# Mutations in a minibinder against bacterial aldoketomutase

Target, a bacterial aldoketomutase: MSMKAKRLLHTRLRISNLEESIKFFTQVLGMNVVRQTKSPRGSVLTFLRIAGSEEEIELCYYPESGKVDVPPDLIHLAFEVDNLEQFGIHSSKLGYPFSDGPTITSSGTKFAFIDGPDGYEIELIERKENDSI

Starting minibinder, 73 residues: QPTLEEILRRFSIEELEAMLAYVSYLQARLRAAREAGGGSYSPSQARTYEALRRLNEAVSRVLAERIEEERQQ

Predicted complex (target, then binder):
């Protein structure tokens, strides 16, 4: 028996613009909307997932709470990509150019950042072929 | 007065790639300094990082547009 959490199920992000955020996570990051519902207070909750992963992103749209503006360096989400340079061209065409990088670490891992809607920072990581974790 | 992106479009793809590499290098140096200094930027480092972020975005966008234009020719 273990007294630890078993899985991270979802991360909730408050957002200012539902359509813009859904387009970002689906078109730039390739996630799929797996369900959408309304909370009792009237928030529109949209759940997204990458095929093959169990973790979800929950977008919470509640305009009465005001504009969302995530300060820099507070939080970011990291996603693995197959080819960082090609991903940068793809994301830039959709309006999300790299804001930091590309950078190659001493281990050969490549990473870069884009700024998603509302200032949610997204890290994109291309692992070196023989990285195991 | 021309925008930053209008100015950047006057450069070759090779020149834009060099600019991106150097901006990325400076951002990596600032990140390393932040980590060595306990995880935060000084106020001047923060201003520099934000300027580099905006420059990276502009160079990356123009570079991607120029690459796509050449692929379509």
């Amino acid at each position: 028996m273990s007294m630890k959490a078993k899985r991270l199920l979802h991360t909730r992000l408050r957002i200012s613009n539902l359509e813009e955020s859904i387009k970002f996570f689906t078109q730039v990051l390739g996630m799929n909307v797996v369900r959408q519902t309304k909370s009792p207070r009237g928030s529109v909750l949209t759940f997204l997932r990458i095929a093959g992963s169990e973790e979800e992103i929950e977008l919470c749209y509640y305009p009465e709470s005001g504009k969302v503006d995530v300060p820099p360096d507070l939080i970011h989400l990291a996603f693995e990509v197959d080819n960082l340079e090609q991903f940068g061209i793809h994301s830039s065409k959709l309006g999300y150019p790299f804001s930091d990088g590309p950078t190659i670490t001493s281990s050969g891992t490549k990473f870069a950042f884009i700024d998603g809607p509302d200032g949610y920072e997204i890290e994109l990581i291309e692992r070196k072929e023989n990285d195991s974790i | 007065q021309p925008t930053l992106e209008e100015i950047l479009r006057r450069f070759s793809i090779e020149e834009l790639e060099a600019m991106l590499a150097y901006v990325s290098y400076l951002q990596a140096r600032l990140r390393a300094a932040r980590e060595a200094g306990g995880g935060s930027y000084s106020p001047s480092q923060a201003r520099t990082y934000e300027a580099l972020r905006r420059l990276n975005e502009a160079v990356s966008r123009v570079l991607a547009e120029r690459i796509e234009e050449e692929r379509q020719q």

The site centered on a target loop running from P97 through F98, S99, D100 and G101 to P102. Around it lay the target's strand residues T103, F111, D115 and E121, a second loop carrying P72 and D73, and a helical patch of E85, Q86, I89, S92 and K93.

The starting binder met this surface with its second and third helices. Helix 2 contributed L20, S24, Q27, R31 and R34, while helix 3 contributed Y49, R53, N56, E57, R61, I67 and E68.

All structures and binding effects described here were computed, not measured. Each variant was built from and compared with the incumbent, the best design up to that point.

## R53A

R53A, in helix 3, was predicted to bind much more weakly than the starting design. The arginine had rested against target S99 and formed a salt bridge with target D115. Alanine has neither the reach nor the charge for that pairing, and the variant could not be placed reliably on the target. R53 stayed.

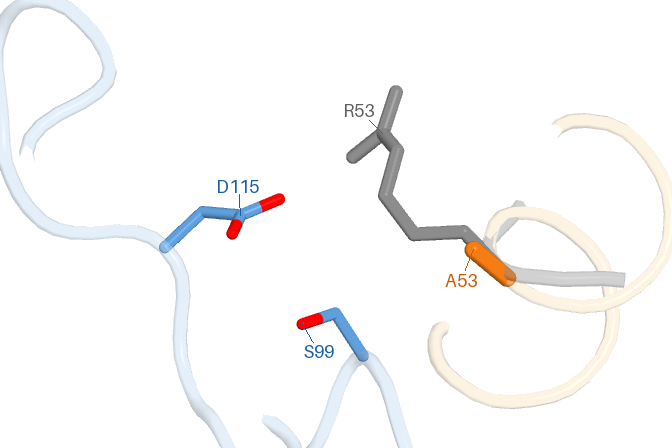
R53A laid onto the earlier design's pose, with the old side chain in gray, the new one in orange, and target S99 and D115 in blue. The close-ups each come from a single predicted structure, whose polar contacts are dashed; only those that persist from model to model count as bonds in the text.

## E17R

E17R, in helix 2, was predicted to improve binding. The glutamate had made no lasting contact, whereas arginine formed a salt bridge with target E85. Turning a like charge into an opposite one probably explained the gain. Elsewhere, binder Y49 met target P72, binder N56 met target D100, and binder R71 hydrogen-bonded to target Q86. This variant became the incumbent.

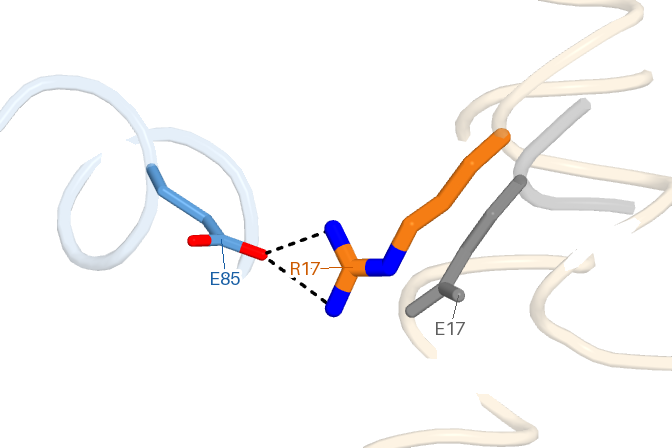
E17R beside target E85.

## N56L

With N56L, in helix 3, predicted binding was far weaker. The asparagine had lain against target S99 and D100 while hydrogen-bonding to the backbone of G101. Leucine touched the whole target stretch from F98 to G101, but its side chain cannot form that bond. Covering a polar backbone with hydrocarbon appeared to be a poor exchange, even with new hydrogen bonds from binder Y49 to target D100 and from binder S60 to target F98. The mutation was dropped.

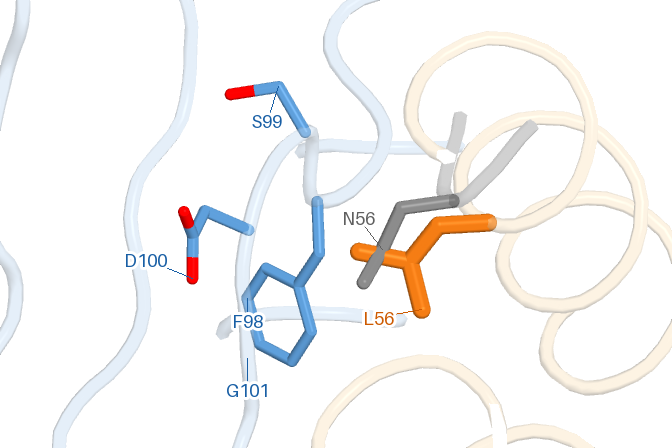
N56L with target F98, S99, D100 and G101.

## N56I

N56I was far inferior to the incumbent by the score. Isoleucine touched only target F98, giving up the asparagine's contacts with S99, D100 and the G101 backbone. Binder Q27 also lost its hydrogen bond to the backbone of target S99. Branching near the main chain may have worsened the fit, but the missing polar group was the defect shared with leucine. N56 was retained.

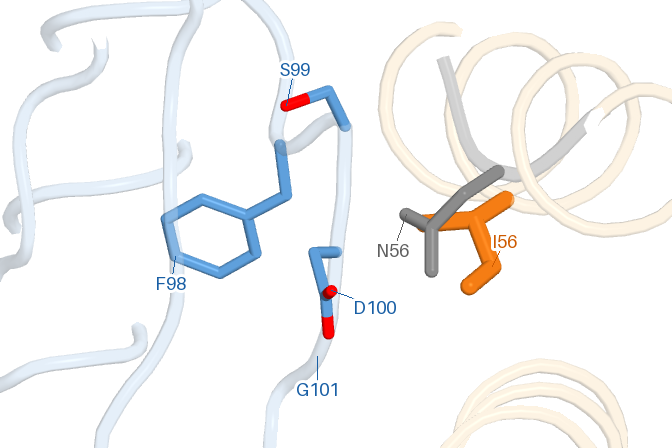
N56I alongside the target loop from F98 to G101.

## R53L

R53L was predicted to impair binding severely. In the incumbent, R53 lay against target S99, hydrogen-bonded to it, and made salt bridges with target D115 and E121. Leucine preserved some aliphatic bulk but offered nothing to those carboxylates, and no trustworthy model of the complex emerged. The incumbent stood.

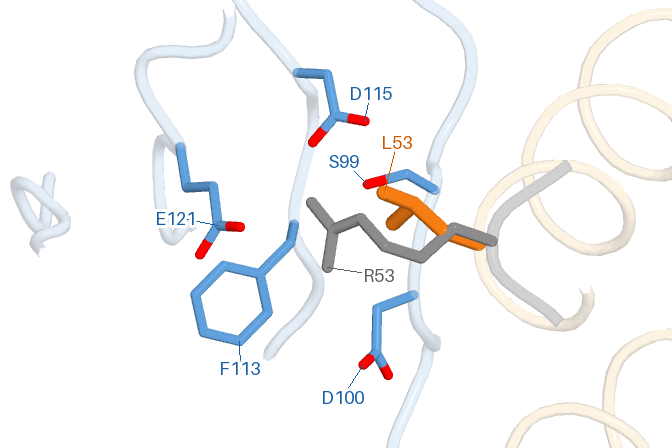
R53L superimposed on the earlier design's pose, with target S99, D100, F113, D115 and E121.

## R34V

R34V, in helix 2, left predicted binding about the same. The arginine had touched target D73 and paired with its charge, while the shorter valine made no persistent contact. This salt bridge appeared dispensable, perhaps because water competes well for charges at the edge of an interface. The mutation was not adopted.

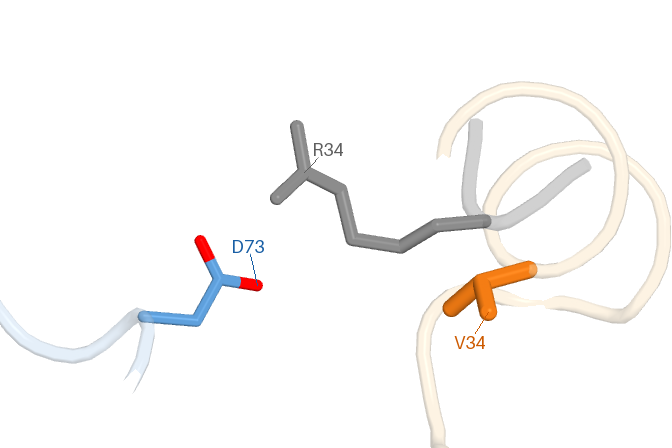
R34V with target D73.

## L52M

L52M, in helix 3, was level with the incumbent by the score. Leucine had only grazed target S99, and methionine found no stable partner. Binder S24 and Q27 lost hydrogen bonds to the target backbone at P102 and G101, respectively, while binder Y49 traded target P72 for a hydrogen bond to D100. These shifts had little net effect, and L52 stayed.

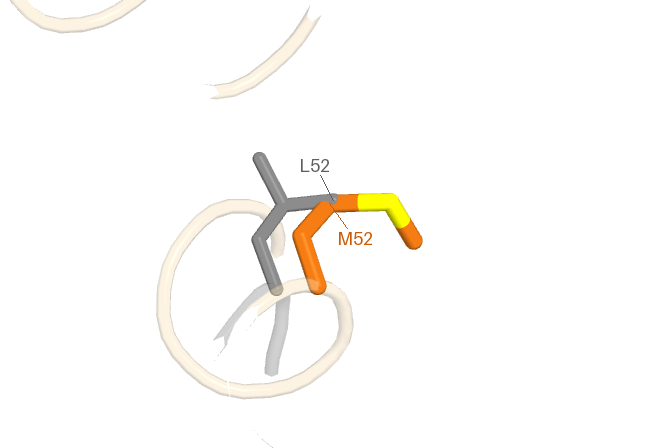
L52M, with no target residue close enough to be drawn.

## E57S

Predicted binding was essentially unchanged by E57S, in helix 3. The glutamate had rested on target P97 and S99 and shared a main-chain hydrogen bond with F98, but its charge sat near that of target D115. Serine hydrogen-bonded to the F98 backbone and gave up the packing. Relief from repulsion may have offset the smaller contact surface. The variant was set aside.

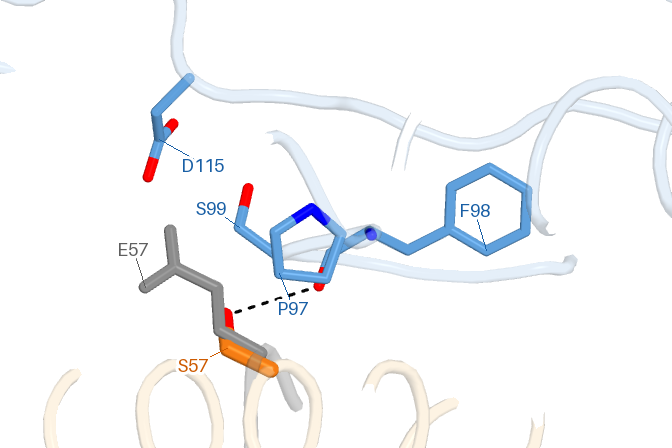
E57S with target P97, F98, S99 and D115.

## R53M

The R53M variant was predicted to bind far more weakly. Methionine is long and flexible like arginine, but it lacks the charged tip that had engaged target S99, D115 and E121. As with alanine and leucine, the binding mode became uncertain, suggesting that length could not replace charge and hydrogen bonding. R53 remained.

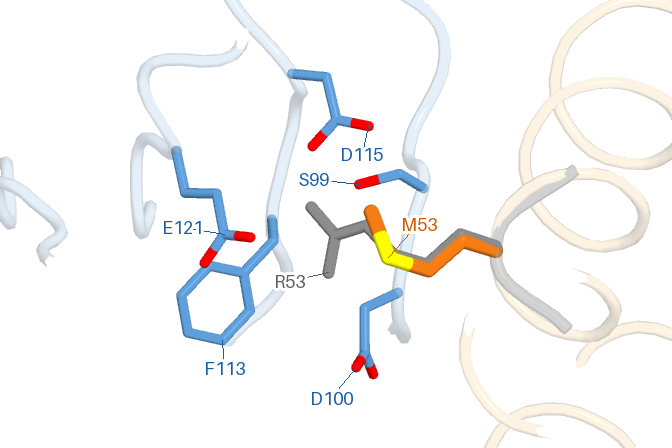
R53M overlaid on the earlier design's pose, with target S99, D100, F113, D115 and E121.

## N56D

N56D made predicted binding much weaker. Aspartate has nearly the shape of asparagine, yet its side chain cannot donate a hydrogen bond to the backbone of target G101. It would also bring a negative charge next to target D100. Either effect could have mattered, but there was no dependable bound structure to inspect. The incumbent kept its asparagine.

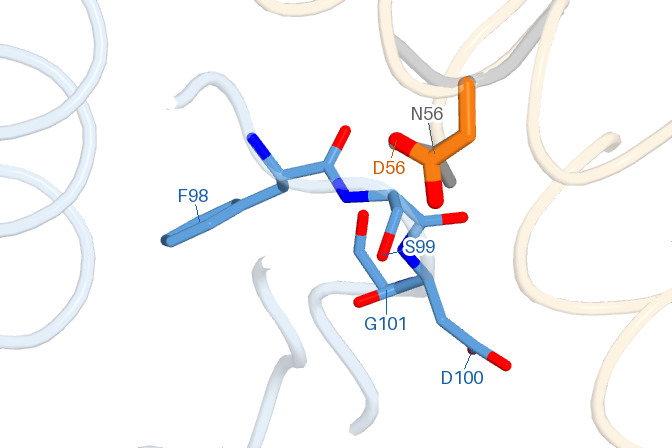
N56D placed on the earlier design's pose, with target F98, S99, D100 and G101.

## A46L

A46L, in helix 3, was predicted to bind more tightly. Alanine had no regular partner on the target, whereas leucine extended to target P72. A proline ring offers a small nonpolar surface in this otherwise acidic region, and covering it plausibly supplied the benefit. Binder A64 lost contact with target I89, and binder R71 lost its hydrogen bond to target Q86. A46L joined E17R in the incumbent.

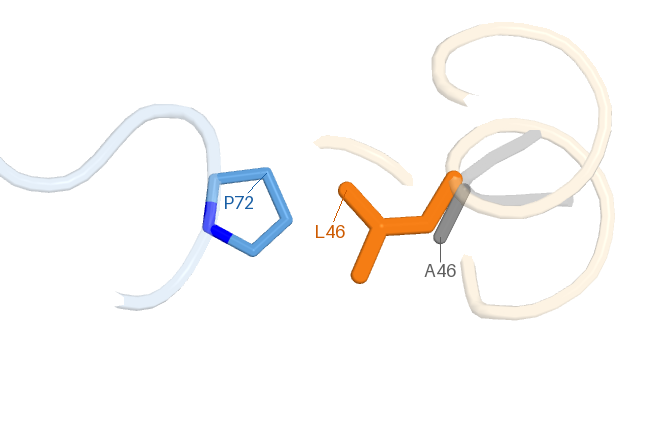
A46L beside target P72.

## S60N

S60N, in helix 3, was inferior by the score. Serine had merely brushed target S92, P97 and F98, while asparagine pressed against F98 and hydrogen-bonded to the backbones of F98 and G101. However, binder E57 lost its main-chain bond to target F98, and binder R31 lost contact with target F111. The larger side chain may have made its new bonds at the expense of the existing fit. S60 was kept.

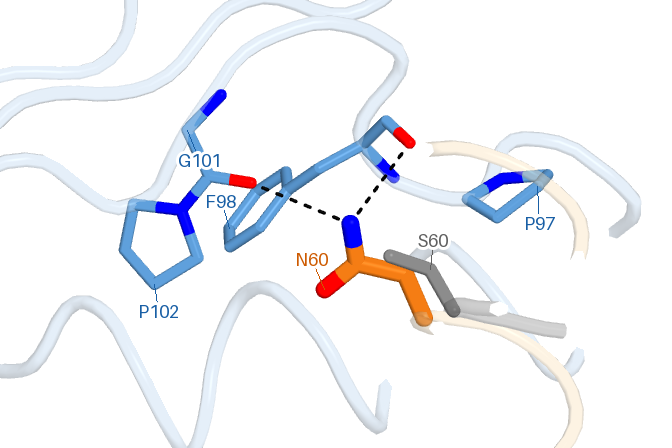
S60N with target P97, F98, G101 and P102.

## R31D/E57K

Together, R31D in helix 2 and E57K in helix 3 had no clear effect on predicted binding. Aspartate at 31 gave up the arginine's salt bridge with target D100 and its contact with F111. Lysine at 57 preserved the glutamate's loop contacts and turned the like-charge approach to target D115 into a salt bridge. A loss and a gain may have cancelled, although neither mutation was tested alone. Neither was carried forward.

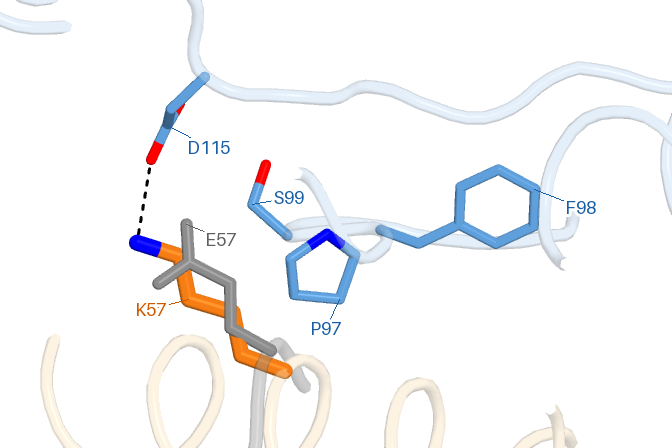
E57K with target P97, F98, S99 and D115.

## Y49E/R53Y

The helix 3 pair Y49E/R53Y was predicted to impair binding greatly. Binder Y49 had touched target P72 and hydrogen-bonded to E121, and binder R53 had engaged target S99 and D115. The mutations added a negative charge and removed a positive one opposite an acidic patch, and the binder had no convincing placement. Losing R53 may have been enough, given the earlier substitutions there, so the share due to Y49E remained unknown. Both were discarded.

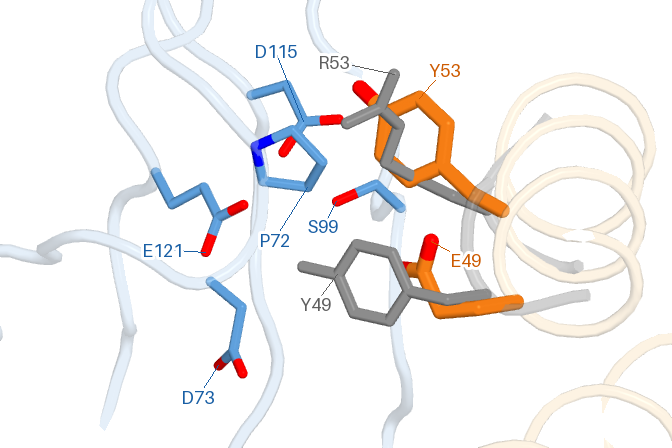
R53Y and Y49E laid onto the earlier design's pose, with target P72, D73, S99, D115 and E121.

## R61Y/R71K

R61Y/R71K, both in helix 3, roughly matched the incumbent by the score. Tyrosine at 61 leaned on target P97 as arginine had, suggesting that either a ring or a long aliphatic stem could cover the proline. Binder R71 had only skimmed target I89, and lysine made no consistent contact. The incumbent was unchanged.

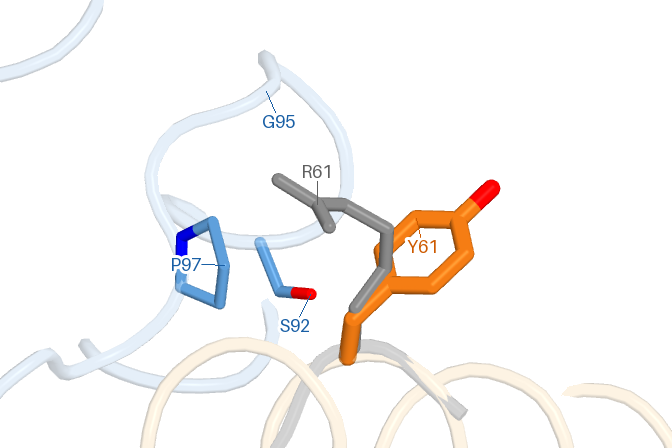
R61Y with target S92, G95 and P97.

## L46A/S60N

Predicted binding was far weaker with L46A/S60N. Returning position 46 to alanine removed its contact with target P72, while binder N60 again bonded to the backbones of target F98 and G101. Binder S24, R31 and Y41 lost packing against target G101, F111 and D73, respectively. The decline was larger than for S60N alone, consistent with a contribution from L46. The incumbent kept L46 and S60.

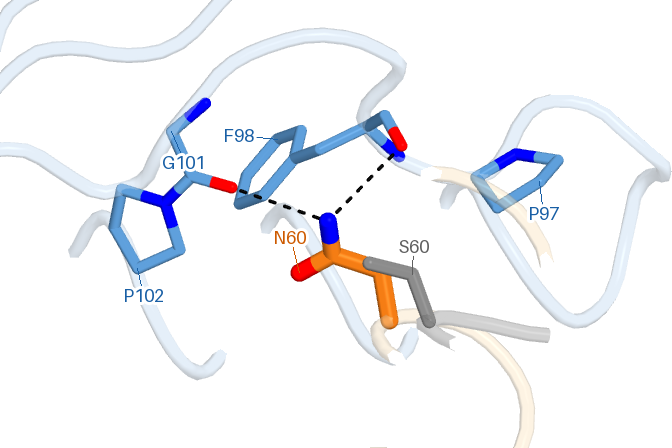
S60N in the double mutant, with target P97, F98, G101 and P102.

## E57Q/E68L

E57Q/E68L, both in helix 3, was superior by the score. Glutamine at 57 retained the contacts with target P97 and S99 and the main-chain bond to F98, without placing a negative charge near target D115. Leucine at 68 surrendered a salt bridge with target K93 but still lay against I89 and K93, whose hydrocarbon portions suit a nonpolar partner. Binder R71 also regained its hydrogen bond to target Q86.

Either mutation or both could have produced the gain. The earlier tie with E57S suggested that removing the charge at 57 was not automatically enough. Both mutations entered the incumbent.

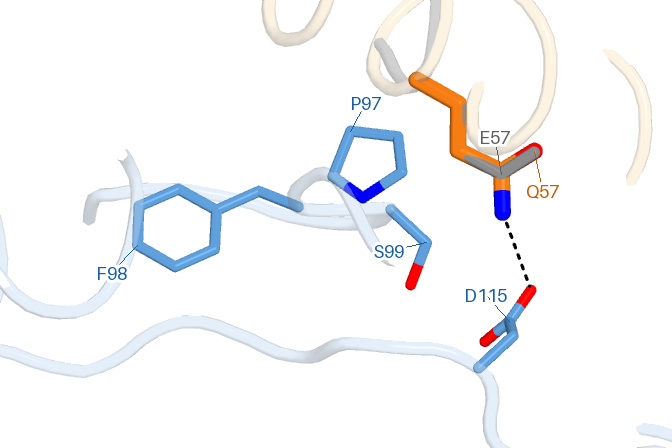
E57Q with target P97, F98, S99 and D115.

## Y49R

With Y49R, predicted binding was stronger. Tyrosine had touched target P72 and hydrogen-bonded to E121, whereas arginine formed a salt bridge with E121. A second positive charge near binder R53 probably complemented the acidic strand surface better than a hydroxyl did. Binder R31 gained a hydrogen bond to target T103, although binder L46 lost its contact with target P72. This variant became the incumbent.

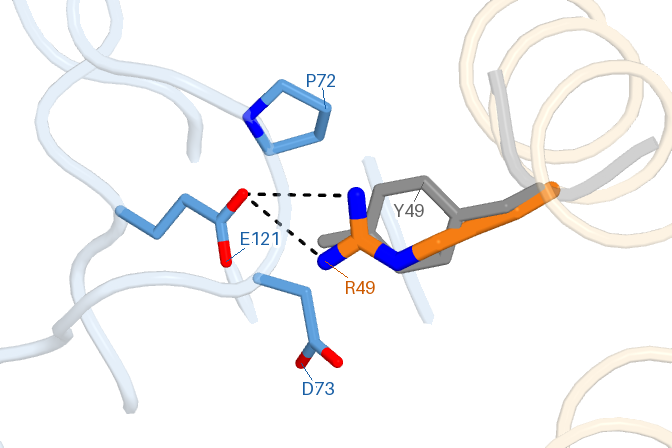
Y49R with target P72, D73 and E121.

## S24T

S24T, in helix 2, was predicted to bind about as tightly as the incumbent. Serine had hydrogen-bonded to the backbones of target G101 and P102. Threonine lost those bonds but stayed against G101 and also reached target T103. Binder L46 recovered its contact with target P72, while binder R31 lost its bond to T103. Added packing may have balanced the lost hydrogen bonds, and S24 was retained.

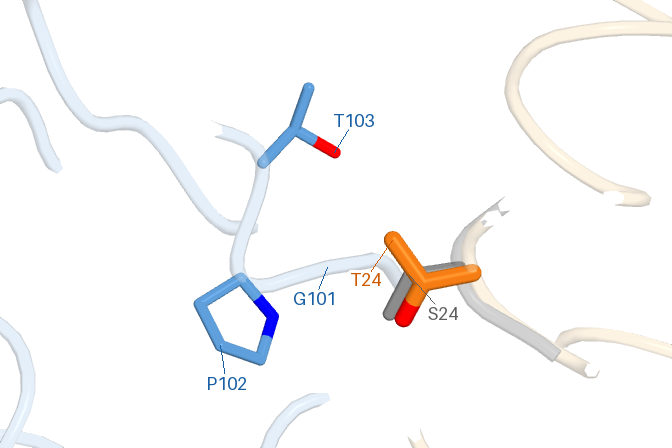
S24T with target G101, P102 and T103.

## E17R/A46L/Y49R/E57Q/E68L

The best design combined these five mutations. It was far superior to the starting design by the score, and its interface was modelled with confidence.

Final sequence: QPTLEEILRRFSIEELRAMLAYVSYLQARLRAAREAGGGSYSPSQLRTREALRRLNQAVSRVLAERILEERQQ

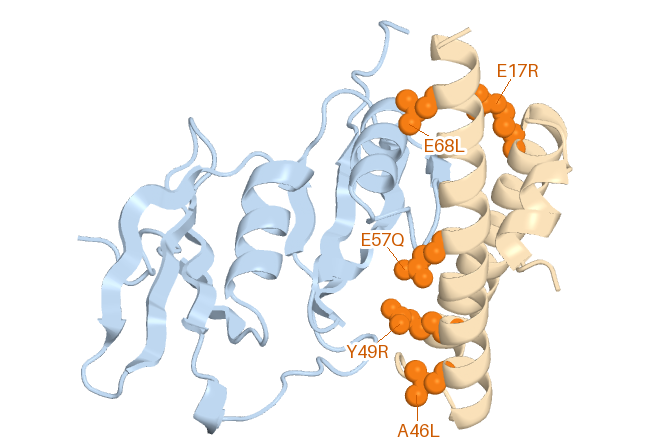
The whole final complex, with the target in pale blue, the binder in pale orange, and the side chains that differ from the start as orange spheres.

## What the predictions favored

The predictions favored a polar core built on binder R53 and N56. Arginine at 53 linked target S99 to the nearby acidic surface, and alanine, leucine and methionine all sharply weakened predicted binding. Position 56 appeared to need a neutral amide able to bond with the backbone of target G101, since neither hydrophobic side chains nor aspartate could substitute. Binder Q27 also bonded to this loop but was never varied.

Around that core, the predictions favored arginines at binder positions 17 and 49, facing target E85 and E121. Leucine at 46 helped when introduced near target P72, though that contact was absent from the final model. Glutamine at 57, which ultimately hydrogen-bonded to target D115, and leucine at 68, against target I89 and K93, were supported only as a pair. Binder positions 24, 34, 52, 61 and 71 tolerated the substitutions tried.

The changes to avoid, by these predictions, were removing the arginine at 53, replacing the amide at 56, and enlarging S60 to asparagine. Extra contacts with the target's central loop did not ensure stronger predicted binding. The favored designs kept R53 and N56 in place and improved the match of charge and nonpolar surface around them.